A glutamate sits on a helix of the target, a putative RNA-binding KH-domain protein from Pseudomonadota, with leucine, proline and isoleucine close by. The starting antibody Fv meets its charge with a light-chain arginine and lays its CDR-H2 loop against the hydrophobic surface alongside. All structures and outcomes here are predictions from a structural model, plausible but untested by experiment.

Target sequence: MDTSLKQSLKAKAHHLKPVVLMGAKGLTLPVIEETNVALLAHELIKVKINGIEKSERQIIAIELCKQLHAELIQLIGNTAIIYRENVTD

Starting design: VH: QVQLVQSGAEVKKPGSSVKVSCKASGYKLSKYGNSWVRQAPGQGLEYLGYIFLLPGITNYNDKFKGRVTITADKSTSTAYMELSSLRSEDTAVYYCARFGVTNTPYDNAVWGQGTMVTVSS VL: DVVMTQSPLSLPVTLGQPASISCRSSQSLVDAMGDNLLYWFQQRPGQSPRRLIYKASNRDSGVPDRFSGSGSGTDFTLKISRVEAEDVGVYYCMQHVDDVRTFGQGTKLEIK

This is the structural model for those sequences.
Amino acid sequence: MDTSLKQSLKAKAHHLKPVVLMGAKGLTLPVIEETNVALLAHELIKVKINGIEKSERQIIAIELCKQLHAELIQLIGNTAIIYRENVTD
Amino acid sequence: QVQLVQSGAEVKKPGSSVKVSCKASGYKLSKYGNSWVRQAPGQGLEYLGYIFLLPGITNYNDKFKGRVTITADKSTSTAYMELSSLRSEDTAVYYCARFGVTNTPYDNAVWGQGTMVTVSS
Amino acid sequence: DVVMTQSPLSLPVTLGQPASISCRSSQSLVDAMGDNLLYWFQQRPGQSPRRLIYKASNRDSGVPDRFSGSGSGTDFTLKISRVEAEDVGVYYCMQHVDDVRTFGQGTKLEIK
């Protein structure tokens, strides 16, 4: 992802509210499926990562994005901003 | 308009394998989970496993570990379930499904018509 | 695996009367968002299953409002306020709180 697109997505994300919450169980298949549905609906979303140690939040956010072929735009505190463009065909 | 269409009924001998196809239309199979469930005659629903092709995740019910393989072909929008080492108790209707999380157009539940697999000598 | 237990397994009902089906799970089905990851399916004779209720209490599109789901945690109920002839079939609850989905045994609803 190029730098100018990433900066524009950070700016756009500033006003978003989290649409997916991840609990202490971490990265489960239900969480992955819920996040996929949110990305299909919105492309740019916030995922709140609760009950997870700070050092583990980045690892989990990166793994979530890897599994969904999404980009991790930013991780601020316990909130991951992730993006996946919905392409036709 | 969204639908899952499965391959036709099969009669198999014990010890052989069966591969059931499930073609998705009206949506991109690669962007959703595709689940497999079976139902023996007069019995309840039993979960086999699923594939979520976009992330490349498969998950199987431990009861069938080592005998079930679920794959998908993005180019043909078709998922496959293969069950090996068939026994008479594997006689069932096999369903593919997108279970869905909510009821929006990109998330609602869709079930295939079912595929009868009969295992007999 | 999460064990799902339905009762009753057989439910004969007089047309126009209410019906109630219980589903219990061996562990809580509540996710971090507070949603109960419990789903109800109907299977009419000779047909594929059809989802009626998602996340414990939300009716799918096209499901009559005589169907309602309730409950939380480990105890859930599907109610039909006035049973009609087309409601004959088998009803299943299913959980997806963990990686493996599991179904209840099914409740066969029939008209007596």

Numbering runs sequentially along each chain, not by an antibody scheme, and the glutamate is target Glu33. Each variant is built on and compared with the reference, the best design so far.

## Variant 1: heavy-chain 55

Q: Heavy-chain Pro55, in CDR-H2, rests against target Gln67. What does Pro55 to Ala do?

A: Predicted affinity is much higher, and this becomes the reference. Alanine touches the same glutamine, so that contact doesn't explain the gain. Removing proline's ring may let the loop settle more comfortably.

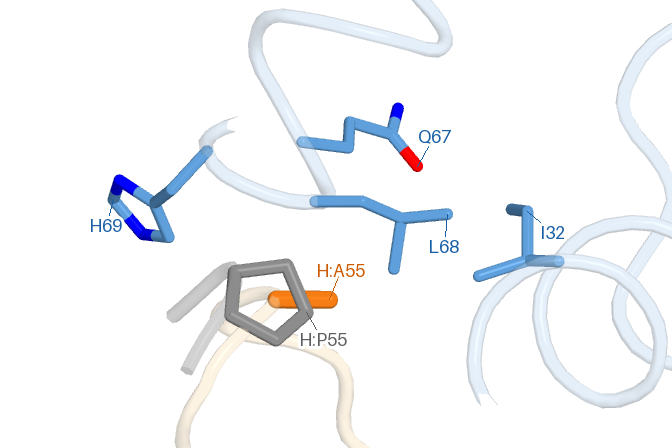
Heavy-chain Pro55 to Ala, with the old side chain gray, the new one orange, and target Ile32, Gln67, Leu68 and His69 blue. Dashes in these pictures mark polar contacts in a single prediction; the description keeps to bonds found in a majority of the models.

## Variant 2: two tryptophans

Q: Heavy-chain Asp107 (CDR-H3) contacts target Val37, and light-chain Ala32 (CDR-L1) contacts target Leu21. What if both become Trp?

A: Predicted affinity is lower. The heavy-chain ring adds target Leu40, and the light-chain ring adds target Met22 and Gly23. Other contacts disappear, including light-chain His96's hydrogen bond to target Glu33, so the bulk may disturb the fit.

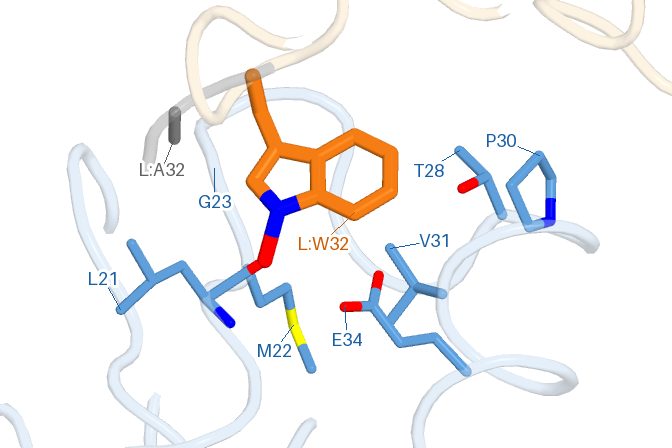
Light-chain Ala32 to Trp beside target Leu21, Met22 and Gly23.

## Variant 3: CDR-H2 and CDR-L1

Q: Heavy-chain Leu54 lies against target His69 and makes a backbone hydrogen bond to it, while light-chain Met33 covers target Val20 and Leu21. How do Leu54 to Tyr and Met33 to Ile fare?

A: Together they lower predicted affinity. Tyrosine keeps the old contacts and reaches target Arg84, but isoleucine misses target Val20, and light-chain Ala32 leaves target Leu21. Looser packing along this strand could be responsible, though neither mutation is tested alone.

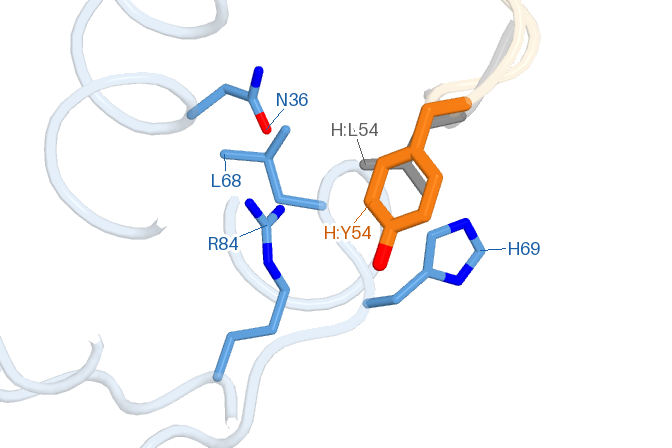
Heavy-chain Leu54 to Tyr near target His69 and Arg84.

## Variant 4: larger hydrophobic side chains

Q: Heavy-chain Ile57 (CDR-H2) sits against target Leu29 and Ile32, and light-chain Val97 (CDR-L3) grazes target Pro30. What comes of Ile57 to Phe with Val97 to Leu?

A: The pair has lower predicted affinity. Phenylalanine retains only target Leu29, and leucine merely brushes target Lys25 and Pro30. A flat ring may fit this patch less well than a branched side chain.

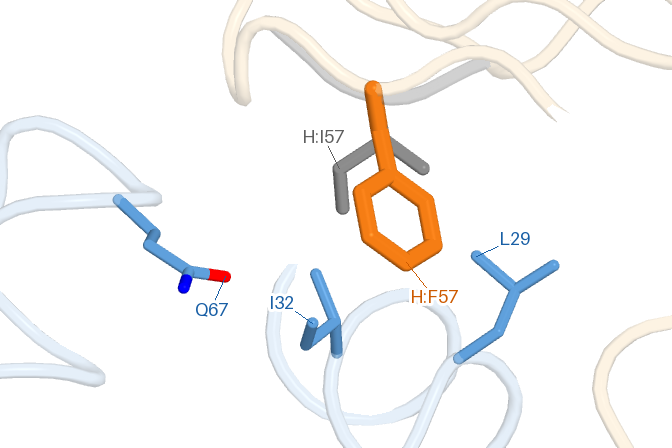
Heavy-chain Ile57 to Phe with target Leu29, Ile32 and Gln67.

## Variant 5: two hydroxyls

Q: What about heavy-chain Asp107 to Tyr and light-chain Ala32 to Ser, at the contacts with target Val37 and Leu21 respectively?

A: Predicted affinity is about the same, so the reference stays. Tyrosine remains on target Val37, and serine hydrogen-bonds to the backbone of target Leu21 and Gly23. Those bonds may only repay the cost of displacing water.

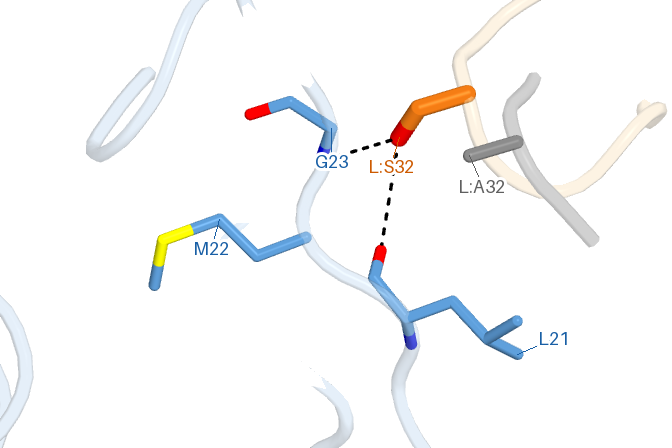
Light-chain Ala32 to Ser alongside target Leu21, Met22 and Gly23.

## Variant 6: lysine in CDR-H3

Q: Heavy-chain Tyr106 leans on target Leu40 and Ala41. Does Tyr106 to Lys matter?

A: Predicted affinity hardly moves. Lysine only skims target Leu40, suggesting that the ring's packing contributes little.

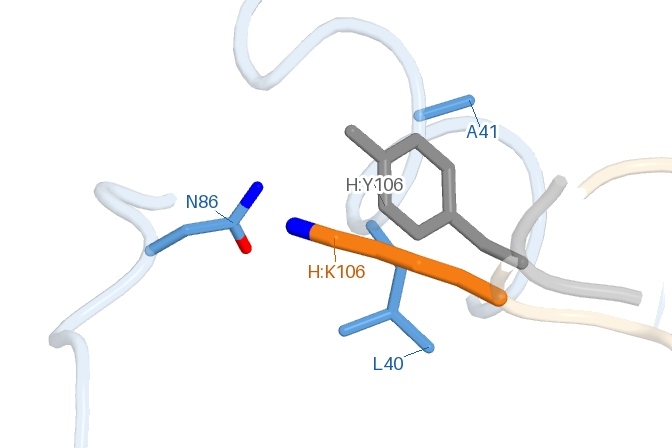
Heavy-chain Tyr106 to Lys near target Leu40 and Ala41.

## Variant 7: heavy-chain 57 and 107

Q: Heavy-chain Ile57 touches target Leu29 and Ile32, and heavy-chain Asp107 touches target Val37. What follows from Ile57 to Gln with Asp107 to Tyr?

A: Predicted affinity is lower. Glutamine hydrogen-bonds to target Gln67 but gives up target Ile32, while tyrosine keeps the valine contact. Variant 4 also loses that isoleucine and variant 5 tolerates this tyrosine, which implicates the glutamine without isolating it.

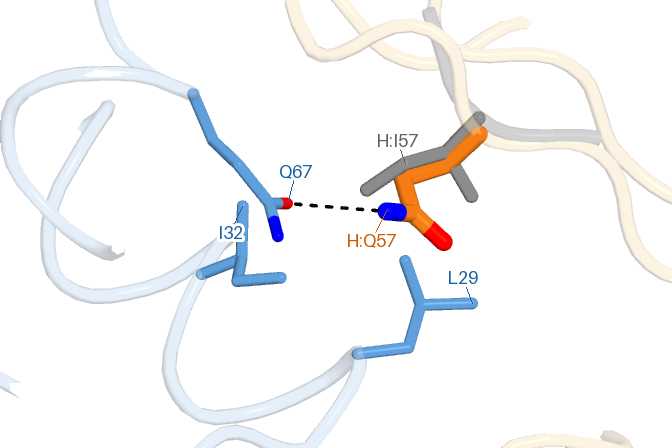
Heavy-chain Ile57 to Gln among target Leu29, Ile32 and Gln67.

## Variant 8: the CDR-H2 aromatics

Q: Heavy-chain Tyr50 contacts target Leu29 and hydrogen-bonds to target Glu33. Heavy-chain Phe52 nestles among target Ile32, Asn36 and Leu68. What do Tyr50 to Met and Phe52 to His bring?

A: They lower predicted affinity. Methionine keeps only target Leu29, and histidine trades the packing for a hydrogen bond to target Asn36. Losing the glutamate bond, the hydrophobic cover or both probably accounts for the drop.

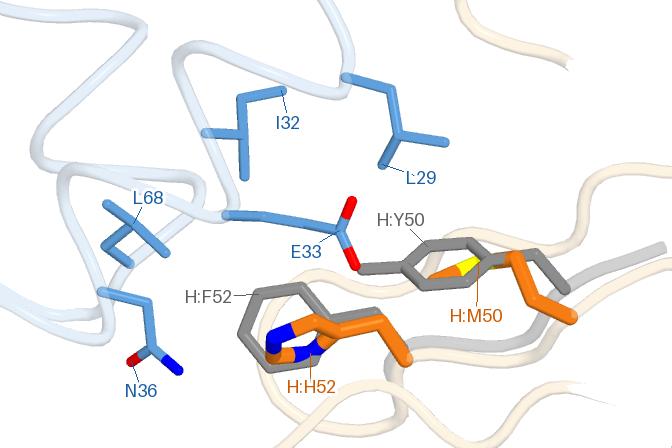
Heavy-chain Tyr50 to Met and Phe52 to His facing target Leu29, Ile32, Glu33, Asn36 and Leu68.

## Variant 9: CDR-H3 and CDR-L1

Q: Heavy-chain Tyr106 meets target Leu40 and Ala41, and light-chain Met33 meets target Val20 and Leu21. How does Tyr106 to Phe with Met33 to Asn compare?

A: Predicted affinity is essentially unchanged. Phenylalanine preserves the ring's contacts. Asparagine loses target Val20 but hydrogen-bonds to the backbone of target Leu21, perhaps an even exchange.

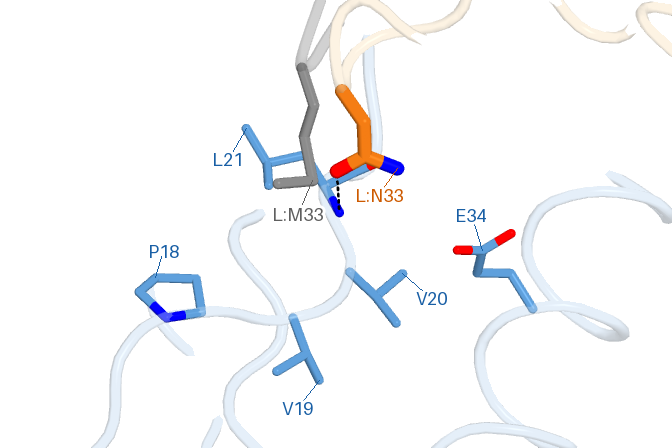
Light-chain Met33 to Asn along target Val19, Val20 and Leu21.

## Variant 10: light-chain 96

Q: Light-chain His96, in CDR-L3, rests on target Pro30 and hydrogen-bonds to target Glu33. What does His96 to Asn do?

A: Predicted affinity stays about level. Asparagine scarcely reaches either residue, but the glutamate's other partners may make this bond dispensable.

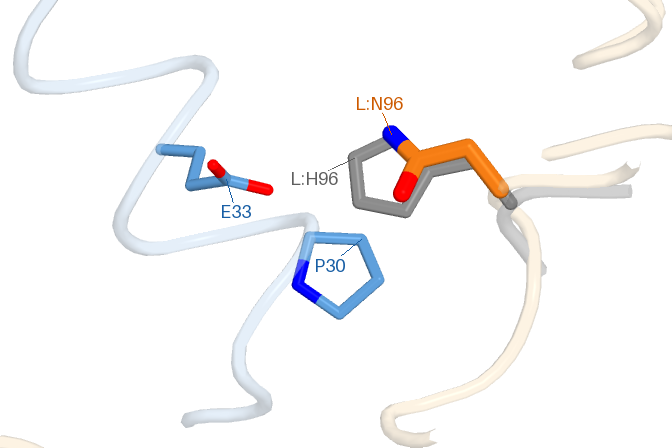
Light-chain His96 to Asn opposite target Pro30 and Glu33.

## Variant 11: heavy-chain 52

Q: Heavy-chain Phe52 contacts target Ile32, Asn36 and Leu68. What happens with Phe52 to Asn alone?

A: Predicted affinity is much lower. Asparagine makes no lasting contact with the target. It is probably too short and polar to replace a ring that spans hydrophobic residues on neighboring helices.

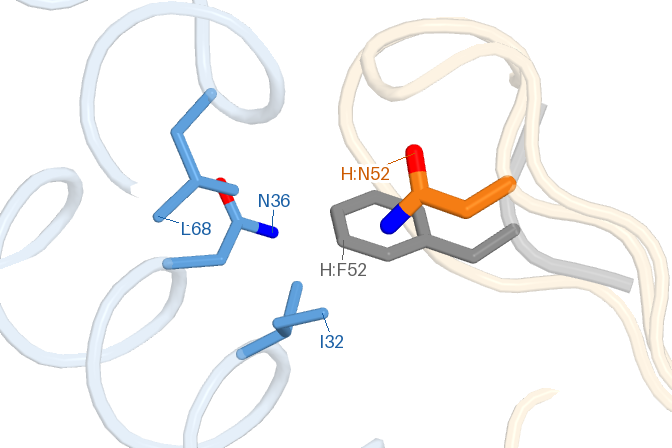
Heavy-chain Phe52 to Asn with target Ile32, Asn36 and Leu68.

## Variant 12: phenylalanine in CDR-H3

Q: Heavy-chain Tyr106 lies on target Leu40 and Ala41. What does Tyr106 to Phe do by itself?

A: There is little change in predicted affinity. The same contacts persist, so the hydroxyl appears unnecessary.

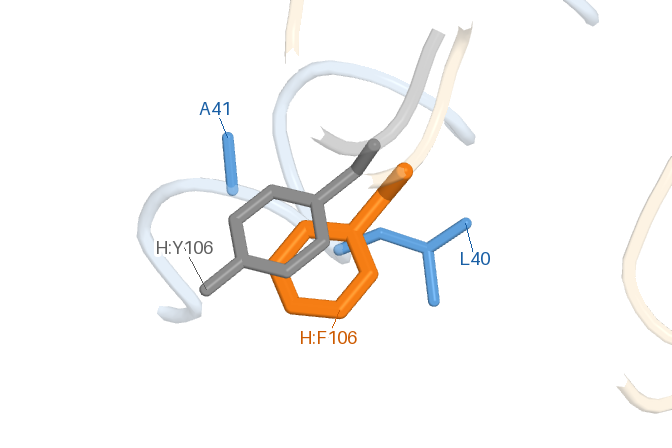
Heavy-chain Tyr106 to Phe beside target Leu40 and Ala41.

## Variant 13: two serines

Q: Heavy-chain Tyr50 engages target Leu29 and Glu33, and heavy-chain Ala55 touches target Gln67. What if both become Ser?

A: The result is far lower predicted affinity. Heavy-chain Ser55 keeps its contact, but heavy-chain Ser50 loses the glutamate and hardly reaches the leucine. Heavy-chain Ile57 also slips off target Leu29 and Ile32. The tyrosine may support this whole patch, although either mutation could contribute.

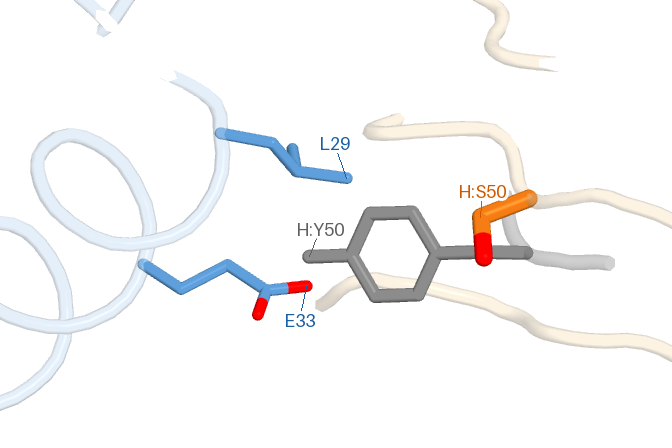
Heavy-chain Tyr50 to Ser near target Leu29 and Glu33.

## Variant 14: CDR-H1 and CDR-L3

Q: Heavy-chain Asn34 has no consistent target contact, while light-chain His96 meets target Pro30 and Glu33. How do Asn34 to His and His96 to Tyr fare?

A: Predicted affinity is higher, and both mutations join the reference. Tyrosine keeps the hydrogen bond to target Glu33 and lies across target Leu29, Pro30 and Glu33. That broader cover may help, but the new histidine, though still off the target, could act indirectly.

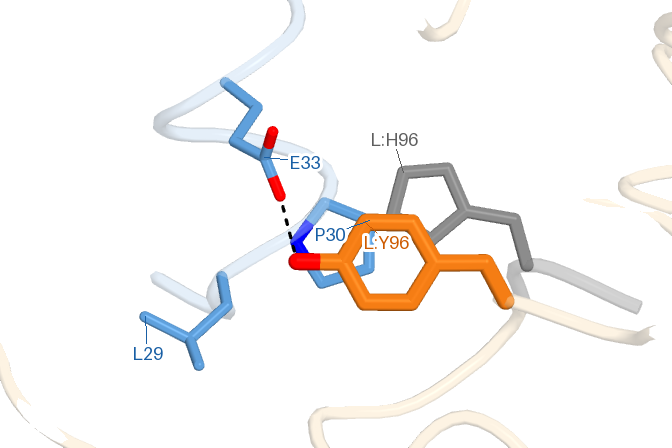
Light-chain His96 to Tyr with target Leu29, Pro30 and Glu33.

## Variant 15: histidine in CDR-H3

Q: Heavy-chain Tyr106 now touches only target Ala41. What about Tyr106 to His?

A: Predicted affinity holds roughly steady. Histidine has no stable target contact, again suggesting that this position contributes little.

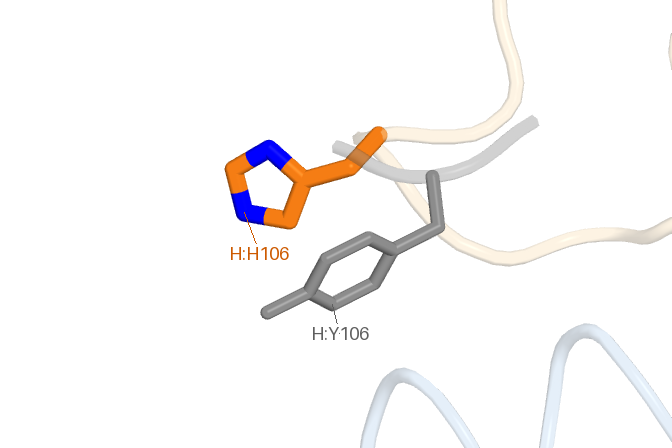
Heavy-chain Tyr106 to His, with the old binder overlaid on the new pose.

## Variant 16: CDR-H3 and CDR-L3

Q: Heavy-chain Val101 contacts target Glu34, and light-chain Asp98 brushes target Pro30. What do Val101 to Arg and Asp98 to Trp yield?

A: Predicted affinity is lower. Arginine forms a salt bridge with target Glu34, and tryptophan meets target Lys25. However, light-chain Lys55 loses its own bridge to that glutamate, so the arginine may simply displace an existing partner.

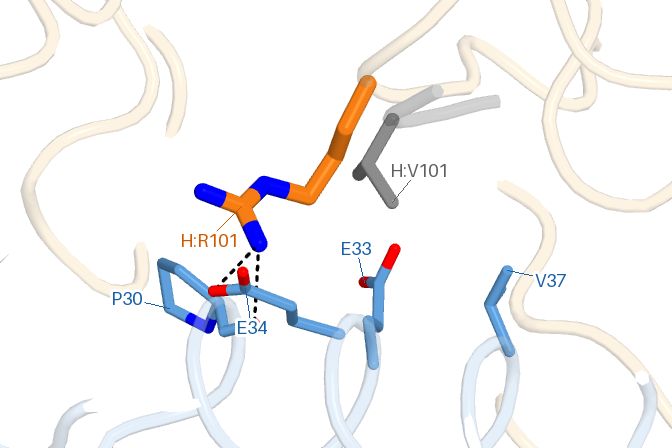
Heavy-chain Val101 to Arg near target Glu33, Glu34 and Val37.

## Variant 17: light-chain 36

Q: Light-chain Asn36, in CDR-L1, makes no sustained target contact. Does Asn36 to Ser change anything?

A: Predicted affinity is much the same, plausibly because serine also stays clear of the target. The reference stands.

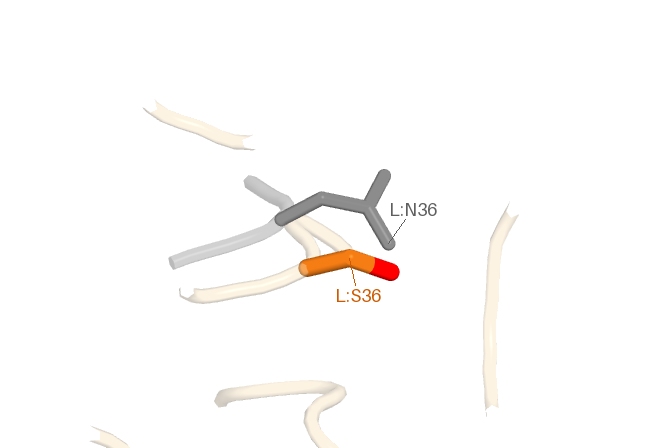
Light-chain Asn36 to Ser in close-up.

## What the target wants

The best design is variant 14, carrying heavy-chain Pro55 to Ala, heavy-chain Asn34 to His and light-chain His96 to Tyr. Its predicted affinity is much higher than the starting design's, and its interface is modelled with moderate confidence.

Final design: VH: QVQLVQSGAEVKKPGSSVKVSCKASGYKLSKYGHSWVRQAPGQGLEYLGYIFLLAGITNYNDKFKGRVTITADKSTSTAYMELSSLRSEDTAVYYCARFGVTNTPYDNAVWGQGTMVTVSS VL: DVVMTQSPLSLPVTLGQPASISCRSSQSLVDAMGDNLLYWFQQRPGQSPRRLIYKASNRDSGVPDRFSGSGSGTDFTLKISRVEAEDVGVYYCMQYVDDVRTFGQGTKLEIK

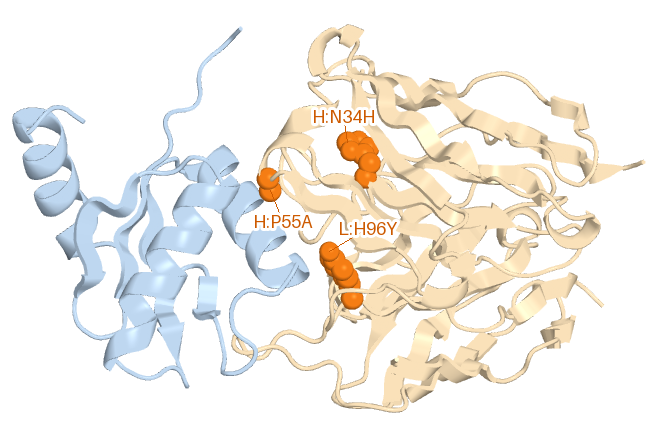
The final complex, with the target pale blue, the binder pale orange and the mutated side chains as orange spheres.

The predictions favor close packing around target Leu29, Ile32 and Leu68, with polar partners for target Glu33. In the heavy chain, that means a hydrophobic ring at 52, alanine over proline at 55 and, judging from paired mutations, tyrosine at 50 and isoleucine at 57. Light-chain Tyr96 is favored together with heavy-chain His34, while light-chain Arg101, never varied, supplies the salt bridge to the glutamate.

Heavy-chain 106 accepts varied side chains with little predicted effect. The predictions discourage shrinking the CDR-H2 aromatics, exchanging that loop's hydrophobic packing for hydrogen bonds, and adding bulk or charge that displaces existing contacts.